# Side-chain replacements in a minibinder against a Panagrolaimus ubiquitin-like domain-containing protein

Target, a ubiquitin-like domain-containing protein from Panagrolaimus: MTGDRPMAIGREAADLVFLEVHRYKNRFFVSVHKDSTVSDVKNMLNSVIDAEGKRMELFRQYGSHEKHSKLNDKSALTTCGFQPDNATPDRPAVVVLTFNDEDPLHVINKHRP

Starting binder: MTDEEILEQFRRKIIEAAREAAAKGEDFTVLVVRKDEDTERLRKEWEEYLESGEIPPNAKLIIIDDDDDDDDDDD

A model of the two together, with the target as the first chain:
């Protein structure tokens, strides 16, 4: 047994991306390694949310509230466009959580200035 | 920025967001800080703010403590 793990890659905070997940008025703040997959994030959310057998989908929200992109389960977060320099602890990237076939626009407040 | 500063920013962001939710009468759930020394600080601060009533009383702090990295099977 060697305790010599030369690369604790993914353990350093500089390699984390920070997400703010929105569903109606609930917010979930998540920190994960940038190479984690969307599936890894969904698993973390499922451990918190009683989904009752519903299918969870995550959408990246761009600056405009009308632009959402569904995140593929097998994609790493960096492939989805999340990076430590744009999904920061003080400005987490916004993700919308839907169940089944909900419209992400319906899940968020469309009245924004 | 050091790891400690990054994680401290996140702790502050979480607490501030929870206090804003309380001021608006909204629910708030916080998911996930990995188990380490910084998550213990977050848990302690969370408890203090719950006692003072500055965050929503139904707010949840959930720390995912997966022992996969900690090979602690010596029973």
């Amino acid at each position: 047994m060697t305790g010599d793990r030369p690369m604790a890659i993914g353990r350093e905070a500089a390699d984390l991306v920070f997400l703010e997940v929105h569903r109606y008025k609930n917010r979930f703040f998540v920190s994960v390694h940038k190479d984690s997959t969307v599936s890894d994030v969904k698993n973390m959310l499922n451990s918190v949310i009683d989904a009752e057998g519903k299918r969870m989908e995550l959408f990246r929200q761009y600056g405009s509230h009308e632009k959402h992109s569904k995140l593929n389960d097998k994609s790493a977060l960096t492939t989805c466009g999340f990076q430590p320099d744009n999904a920061t602890p003080d400005r987490p990237a916004v993700v919308v959580l839907t169940f089944n076939d909900e419209d992400p626009l319906h899940v968020i407040n469309k009245h924004r200035p | 920025m050091t790891d400690e500063e990054i994680l401290e920013q996140f702790r502050r962001k979480i607490i501030e967001a929870a206090r804003e939710a309380a001021a608006k009468g909204e629910d708030f759930t916080v998911l996930v800080v990995r188990k380490d020394e910084d998550t213990e600080r977050l848990r302690k601060e969370w408890e203090e703010y719950l006692e003072s009533g500055e965050i929503p009383p139904n707010a949840k702090l959930i720390i995912i403590d997966d022992d996969d990295d900690d090979d602690d099977d010596d029973d």

All structures and all effects of sequence changes described here are inferred by computation, not measured.

## 1. p.Phe28Leu

What p.Phe28Leu is predicted to do to binding is leave it about as it is. In the binder's first strand, Phe28 rests against target Arg27. Leucine keeps this contact and reaches target Phe29 as the pose shifts, suggesting that an aromatic ring is dispensable here. The starting design remains the current lead.

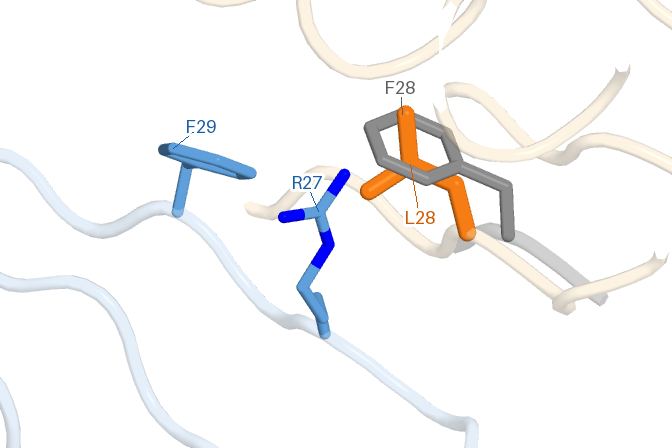
The p.Phe28Leu site with target Arg27 and Phe29, showing the old side chain in gray, the new one in orange and target residues in blue. In every panel, a dashed line is a polar contact in that particular model; the text goes by what most predictions agree on, which may be fewer bonds.

## 2. p.Val33Glu

Set against the current lead, the p.Val33Glu mutant is predicted to bind more tightly. The binder's loop residue Val33 only grazes target Ser31. In a shifted pose, glutamate forms a salt bridge with target Arg11 and hydrogen bonds to the backbone of target His33, while its own backbone pairs with Ser31. These polar links probably help anchor the loop. The mutant becomes the current lead.

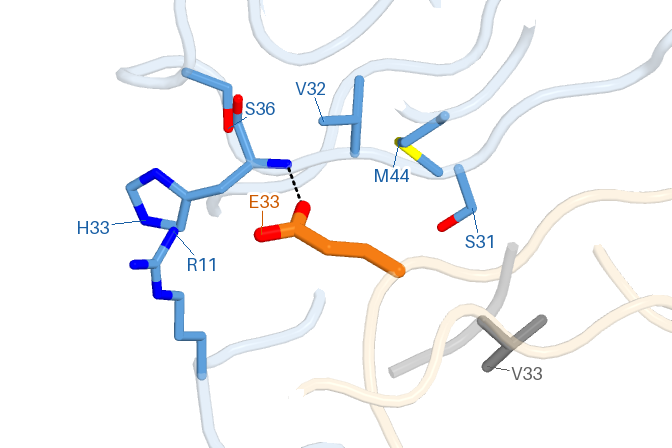
The p.Val33Glu site with target Arg11, Ser31 and His33, the old binder laid onto the new pose.

## 3. p.Leu31Phe, p.Glu33Ala and p.Arg34Gln

The modelled complex with this mutant holds together less tightly than that with the current lead. The binder docks differently. Its Leu31 had paired with the backbone of target Phe29 and Ser31 and packed against target Val30, Met44, Leu45 and Val48. Phenylalanine keeps only Val48 of these and moves toward target Asn26 to Phe28.

Binder Ala33 loses the glutamate's polar links, while Gln34 trades an unfavorable approach to target Arg11 for contacts with target Lys25 and Asn26. No single replacement can be blamed, and none is kept.

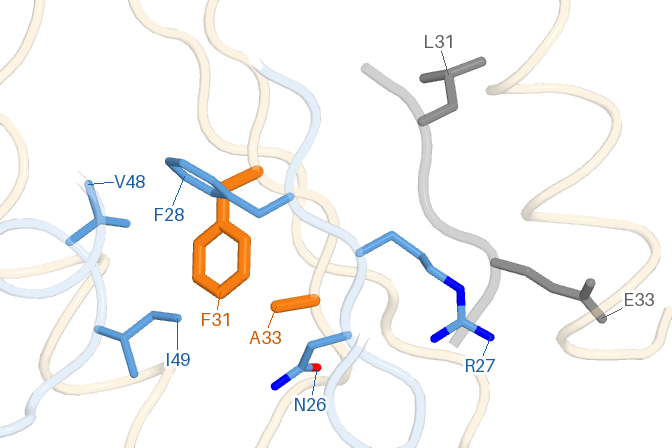
The p.Leu31Phe and p.Glu33Ala sites with target Asn26, Arg27, Phe28 and Val48, the old binder laid onto the new pose.

## 4. p.Leu7Phe

Predicted affinity following p.Leu7Phe turns out lower. Leu7, in the binder's first helix, lies against target Ala13, whereas the ring meets target Met7 and Ala8. Binder Asp3 also loses its hydrogen bond to the backbone of target Ala14, and binder Phe10 leaves target Ser31. In this setting the larger side chain may unsettle its neighbors, and leucine stays.

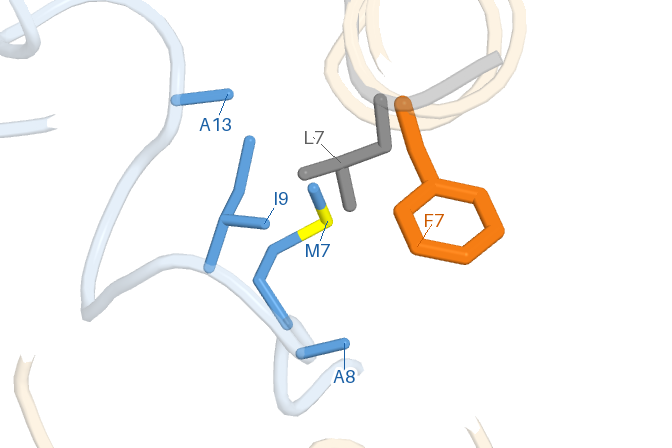
The p.Leu7Phe site with target Met7, Ala8, Ile9 and Ala13.

## 5. p.Asp3Met

The p.Asp3Met mutant's affinity is estimated to be far below that of the current lead. Near the start of the binder's first helix, methionine still touches target Ala13 but cannot reproduce the aspartate's hydrogen bond to the backbone of target Ala14. Binder Leu7 also parts from Ala13, so the carboxylate may help seat this end of the helix. Aspartate is retained.

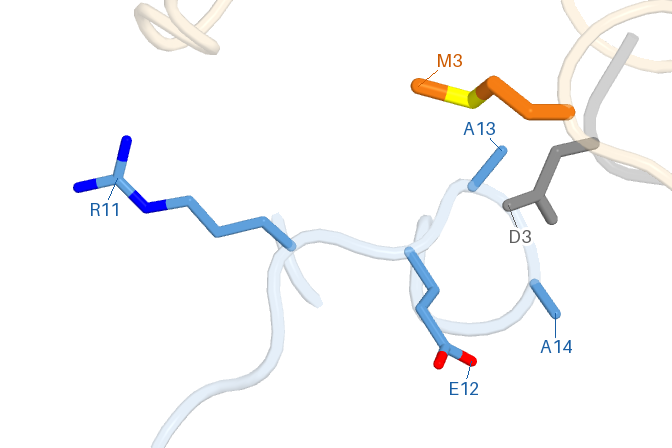
The p.Asp3Met site with target Arg11, Glu12, Ala13 and Ala14.

## 6. p.Glu26Gln and p.Leu31Tyr

Together, p.Glu26Gln and p.Leu31Tyr greatly weaken the predicted interaction. The mutant cannot be placed reliably, so its contacts are unknown. Glutamine removes the charge with which the binder's loop residue Glu26 forms a salt bridge to target Arg27. Tyrosine brings a bulky ring and a hydroxyl to the hydrophobic site of binder Leu31. Either could be responsible, and both are discarded.

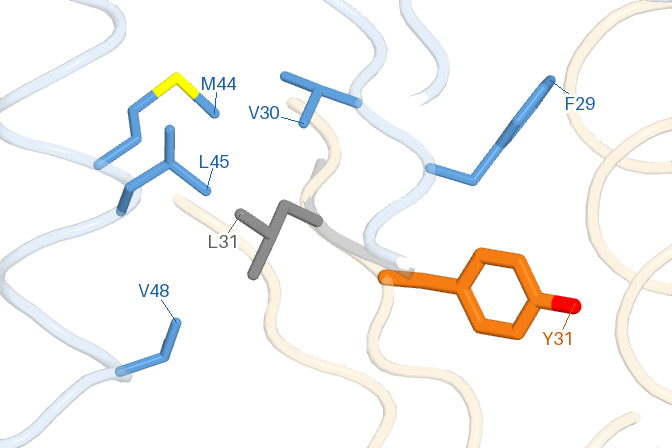
The p.Leu31Tyr site with target Val30, Met44, Leu45 and Val48, the mutant laid onto the earlier design's pose.

## 7. p.Asp27Thr and p.Tyr49Leu

The predicted effect of p.Asp27Thr with p.Tyr49Leu is to strengthen binding. In the binder's first strand, Thr27 preserves backbone pairing with target Lys25 and Arg27 and adds a hydrogen bond to target Asn26. Threonine also suits strands better than aspartate does. Position 49, in the binder's second helix, has no persistent target contact before or after. The threonine offers the more visible explanation, but it is not tested alone. Both pass into the current lead.

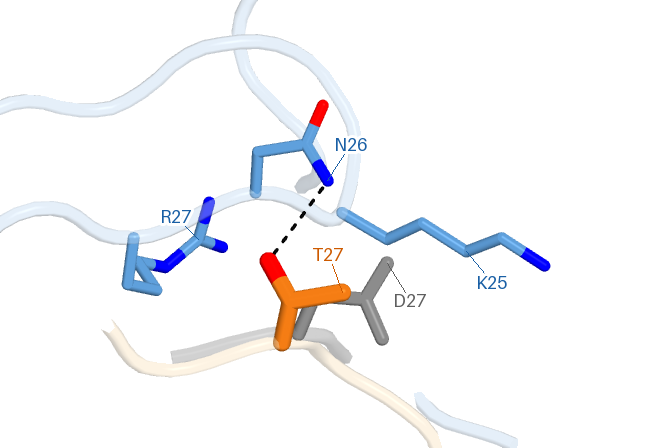
The p.Asp27Thr site with target Lys25, Asn26 and Arg27.

## 8. p.Leu7Phe, p.Gln9Arg and p.Leu31Gly

Relative to the current lead, this mutant is expected to bind much more weakly. No dependable pose emerges. In the current lead, Leu7 touches target Pro6, Met7, Ile9 and Ala13, and Gln9 lies against target Pro89 and hydrogen bonds to target Asp90. Glycine at binder position 31 removes the side chain that meets target Phe28, Val30 and Val48, and may also loosen the strand. The effects cannot be separated, and the mutant is dropped.

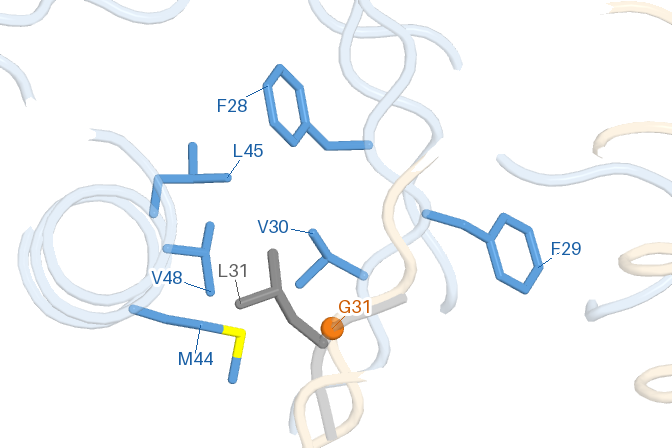
The p.Leu31Gly site with target Phe28, Val30 and Val48.

## 9. p.Arg12Lys, p.Arg41Tyr and p.Glu45Gln

The target is predicted to hold this mutant less tightly than the current lead. Arg12, in the binder's first helix, forms a salt bridge with target Asp90 that lysine does not maintain despite its charge. In the second helix, Tyr41 removes a positive charge near target Arg5, and Gln45 loses a marginal contact with target Met7. Binder Asp3 also loses its bond to target Ala14. The lost links may outweigh the relieved repulsion, and the current lead stands.

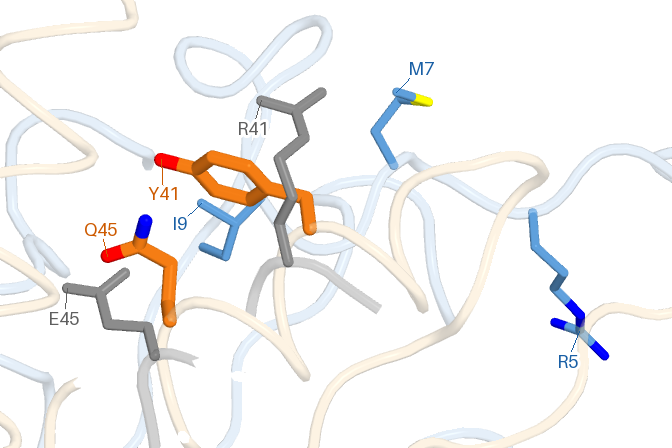
The p.Arg41Tyr and p.Glu45Gln sites with target Arg5, Met7 and Ile9.

## 10. p.Ile64Phe

With p.Ile64Phe, computed affinity comes out higher. Ile64, in the loop after the binder's second strand, touches target Met44. Phenylalanine keeps that contact and extends to target Ser47, plausibly because a broad ring covers more of this helix surface. Although the binder's first helix sheds some contacts, the mutant becomes the current lead.

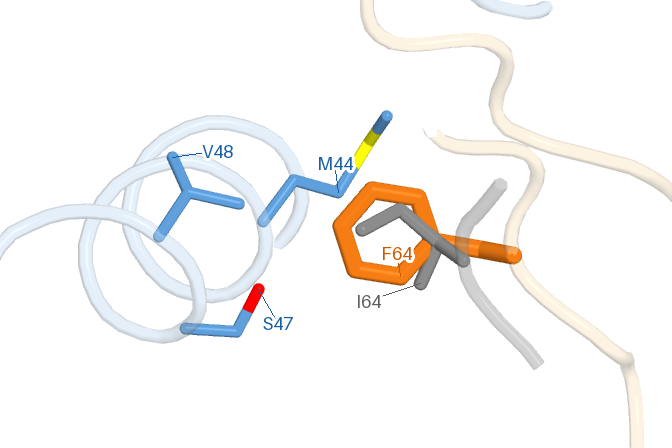
The p.Ile64Phe site with target Met44, Ser47 and Val48.

## 11. p.Thr29Ser, p.Ile62Ser and p.Phe64Leu

This mutant's estimated affinity is much lower than that of the current lead. Binder Ser29 retains the threonine's backbone pairing with target Arg27 and Phe29 and its contact with target Phe28. In the binder's second strand, however, Ser62 scarcely reaches target Val48, against which isoleucine had packed. Binder Leu64 keeps target Met44 but loses Ser47. Thinner hydrophobic cover on the target helix is a likely cause, though the replacements are not tested separately. None is carried forward.

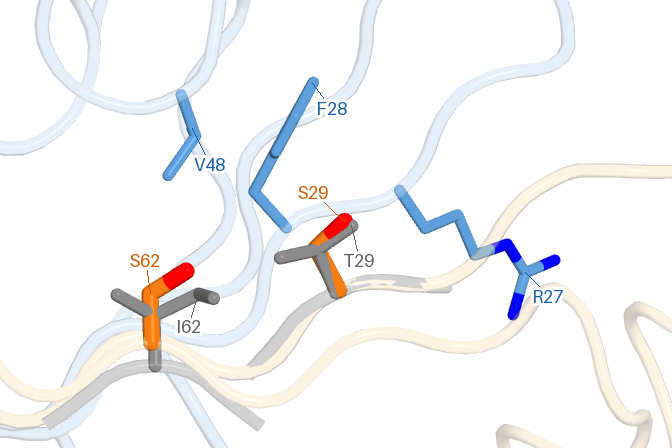
The p.Thr29Ser and p.Ile62Ser sites with target Arg27, Phe28 and Val48.

## 12. p.Glu33Ile

The main point about p.Glu33Ile is that it sharply weakens the modelled interaction. The pose becomes uncertain. In the current lead, Glu33 hydrogen bonds to target Ser36 and the backbone of target His33, which an isoleucine side chain cannot do. Those bonds appear to be worth more than relief from the nearby negative charge of target Asp40. Glutamate stays.

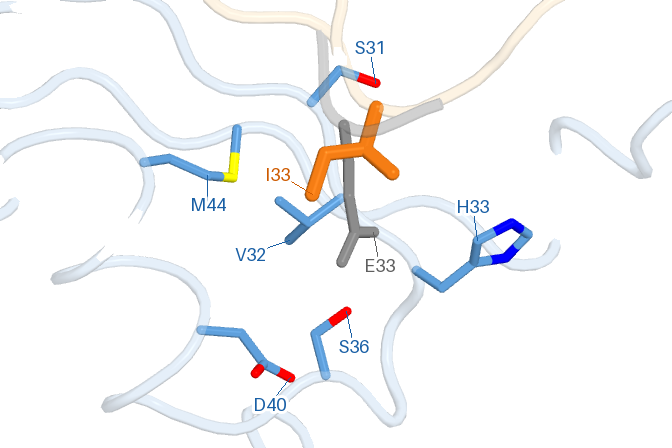
The p.Glu33Ile site with target Ser31, His33, Ser36 and Asp40.

## 13. p.Phe28Val, p.Val32Ile and p.Lys60Arg

What these replacements do to predicted binding is strengthen it. Binder Val28 keeps the phenylalanine's contact with target Phe29, and Ile32, like valine, only brushes target Ser31 and Met44. In the binder's second strand, Arg60 donates a hydrogen bond to the backbone of target Val48, where lysine had no lasting contact. Binder Lys13 and Ala17 also settle against target Pro92 and Phe29, respectively. The arginine may contribute, but the gain belongs to the set, which enters the current lead.

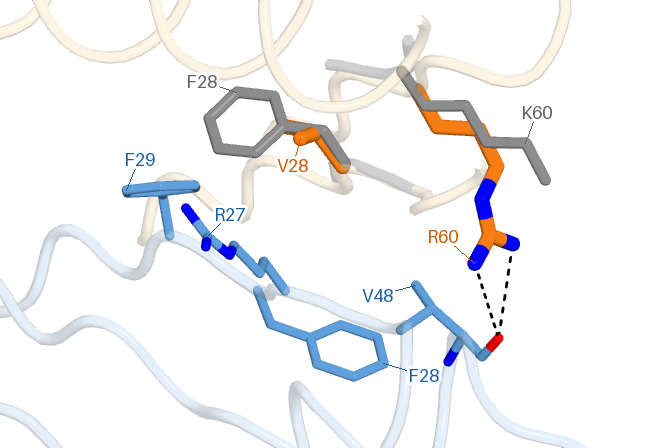
The p.Phe28Val and p.Lys60Arg sites with target Arg27, Phe28, Phe29 and Val48.

## 14. p.Leu7Phe

Here the p.Leu7Phe mutant and the current lead are predicted to bind about equally. Binder Leu7 touches target Ala13, while phenylalanine finds no stable partner. The contacts do not explain why this is tolerated now, but the contrast with mutant 4 suggests that its cost depends on the surrounding design. Leucine is retained.

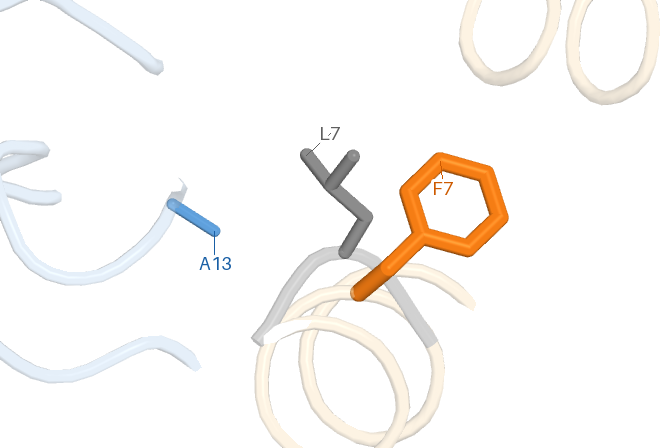
The p.Leu7Phe site with target Ala13.

## 15. p.Asp67Ser

The complex with the p.Asp67Ser mutant is modelled to be about as tight as that with the current lead. Neither residue, in the binder's acidic tail, makes sustained contact with the target, which probably explains the indifference. A new hydrogen bond from binder Arg34 to the backbone of target Arg11 brings no evident benefit, and the replacement is not kept.

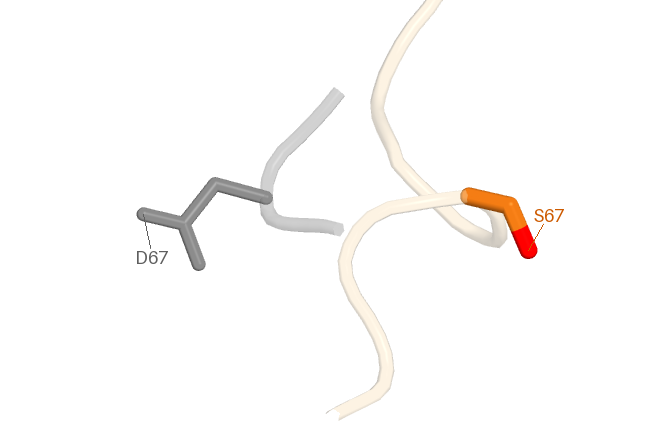
The p.Asp67Ser site, the old binder laid onto the new pose, with no target residue close enough to be drawn.

## 16. p.Leu31Ala

Affinity following p.Leu31Ala is predicted to fall. Binder Ala31 preserves backbone pairing with target Phe29 and Ser31 but loses the leucine's packing against target Val30, Met44, Leu45 and Val48. Binder Thr29 and Phe64 pick up contact with Val48, apparently without compensating. This isolated replacement argues that the side chain matters in addition to the backbone, and leucine stays.

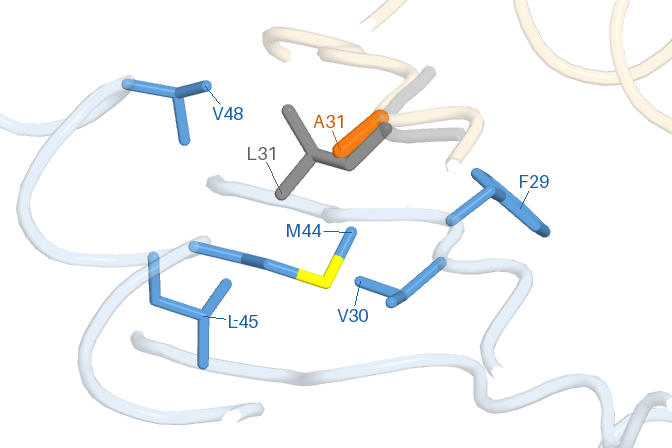
The p.Leu31Ala site with target Phe29, Val30, Met44, Leu45 and Val48.

## The resulting design and what the target favors

The best design is mutant 13, which carries p.Asp27Thr, p.Phe28Val, p.Val32Ile, p.Val33Glu, p.Tyr49Leu, p.Lys60Arg and p.Ile64Phe. It is predicted to bind far better than the starting design, with a confidently modelled interface.

Its sequence: MTDEEILEQFRRKIIEAAREAAAKGETVTVLIERKDEDTERLRKEWEELLESGEIPPNARLIIFDDDDDDDDDDD

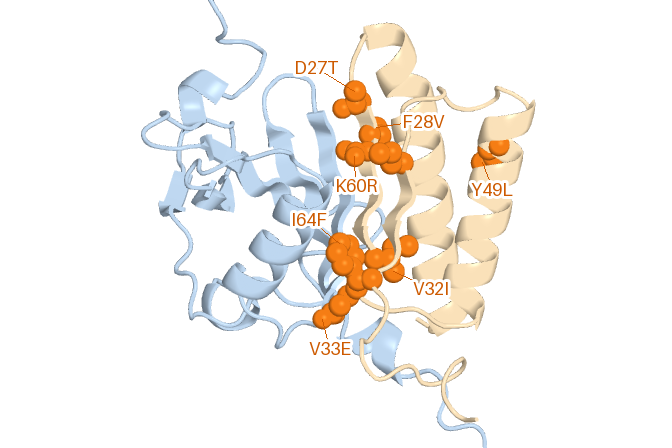
The whole final complex, with the target in pale blue, the binder in pale orange and side chains that differ from the start as orange spheres.

The predictions favor a binder strand whose positions 27, 29, 31 and 33 pair with the target backbone from Lys25 to Ser31. Leucine suits binder position 31, against target Val30, Met44, Leu45 and Val48, and binder Phe64 and Ile62 extend the hydrophobic cover over that target helix. The binder's first helix supplies another surface, with Ile6, Phe10, Ile14 and Ala17 spread across target Phe18, Phe29 and Pro89.

Among polar residues, the predictions favor binder Glu33, bonding to target His33 and Ser36, and Asp3 beside target Ala13, although the latter's hydrogen bond is absent from the final model. Support for binder Glu26, Thr27 and Arg60, facing target Arg27, Asn26 and Val48 respectively, comes only from combined replacements.

The changes to avoid, on these predictions, are hydrophobic replacements at binder positions 3 and 33 and a smaller side chain at 31. Aromatic rings at 31 and a trimmed 62 and 64 are also suspect, though seen only in combination. Phenylalanine at binder position 7 offers no predicted gain, while positions 28 and 67 appear tolerant of the replacements tried.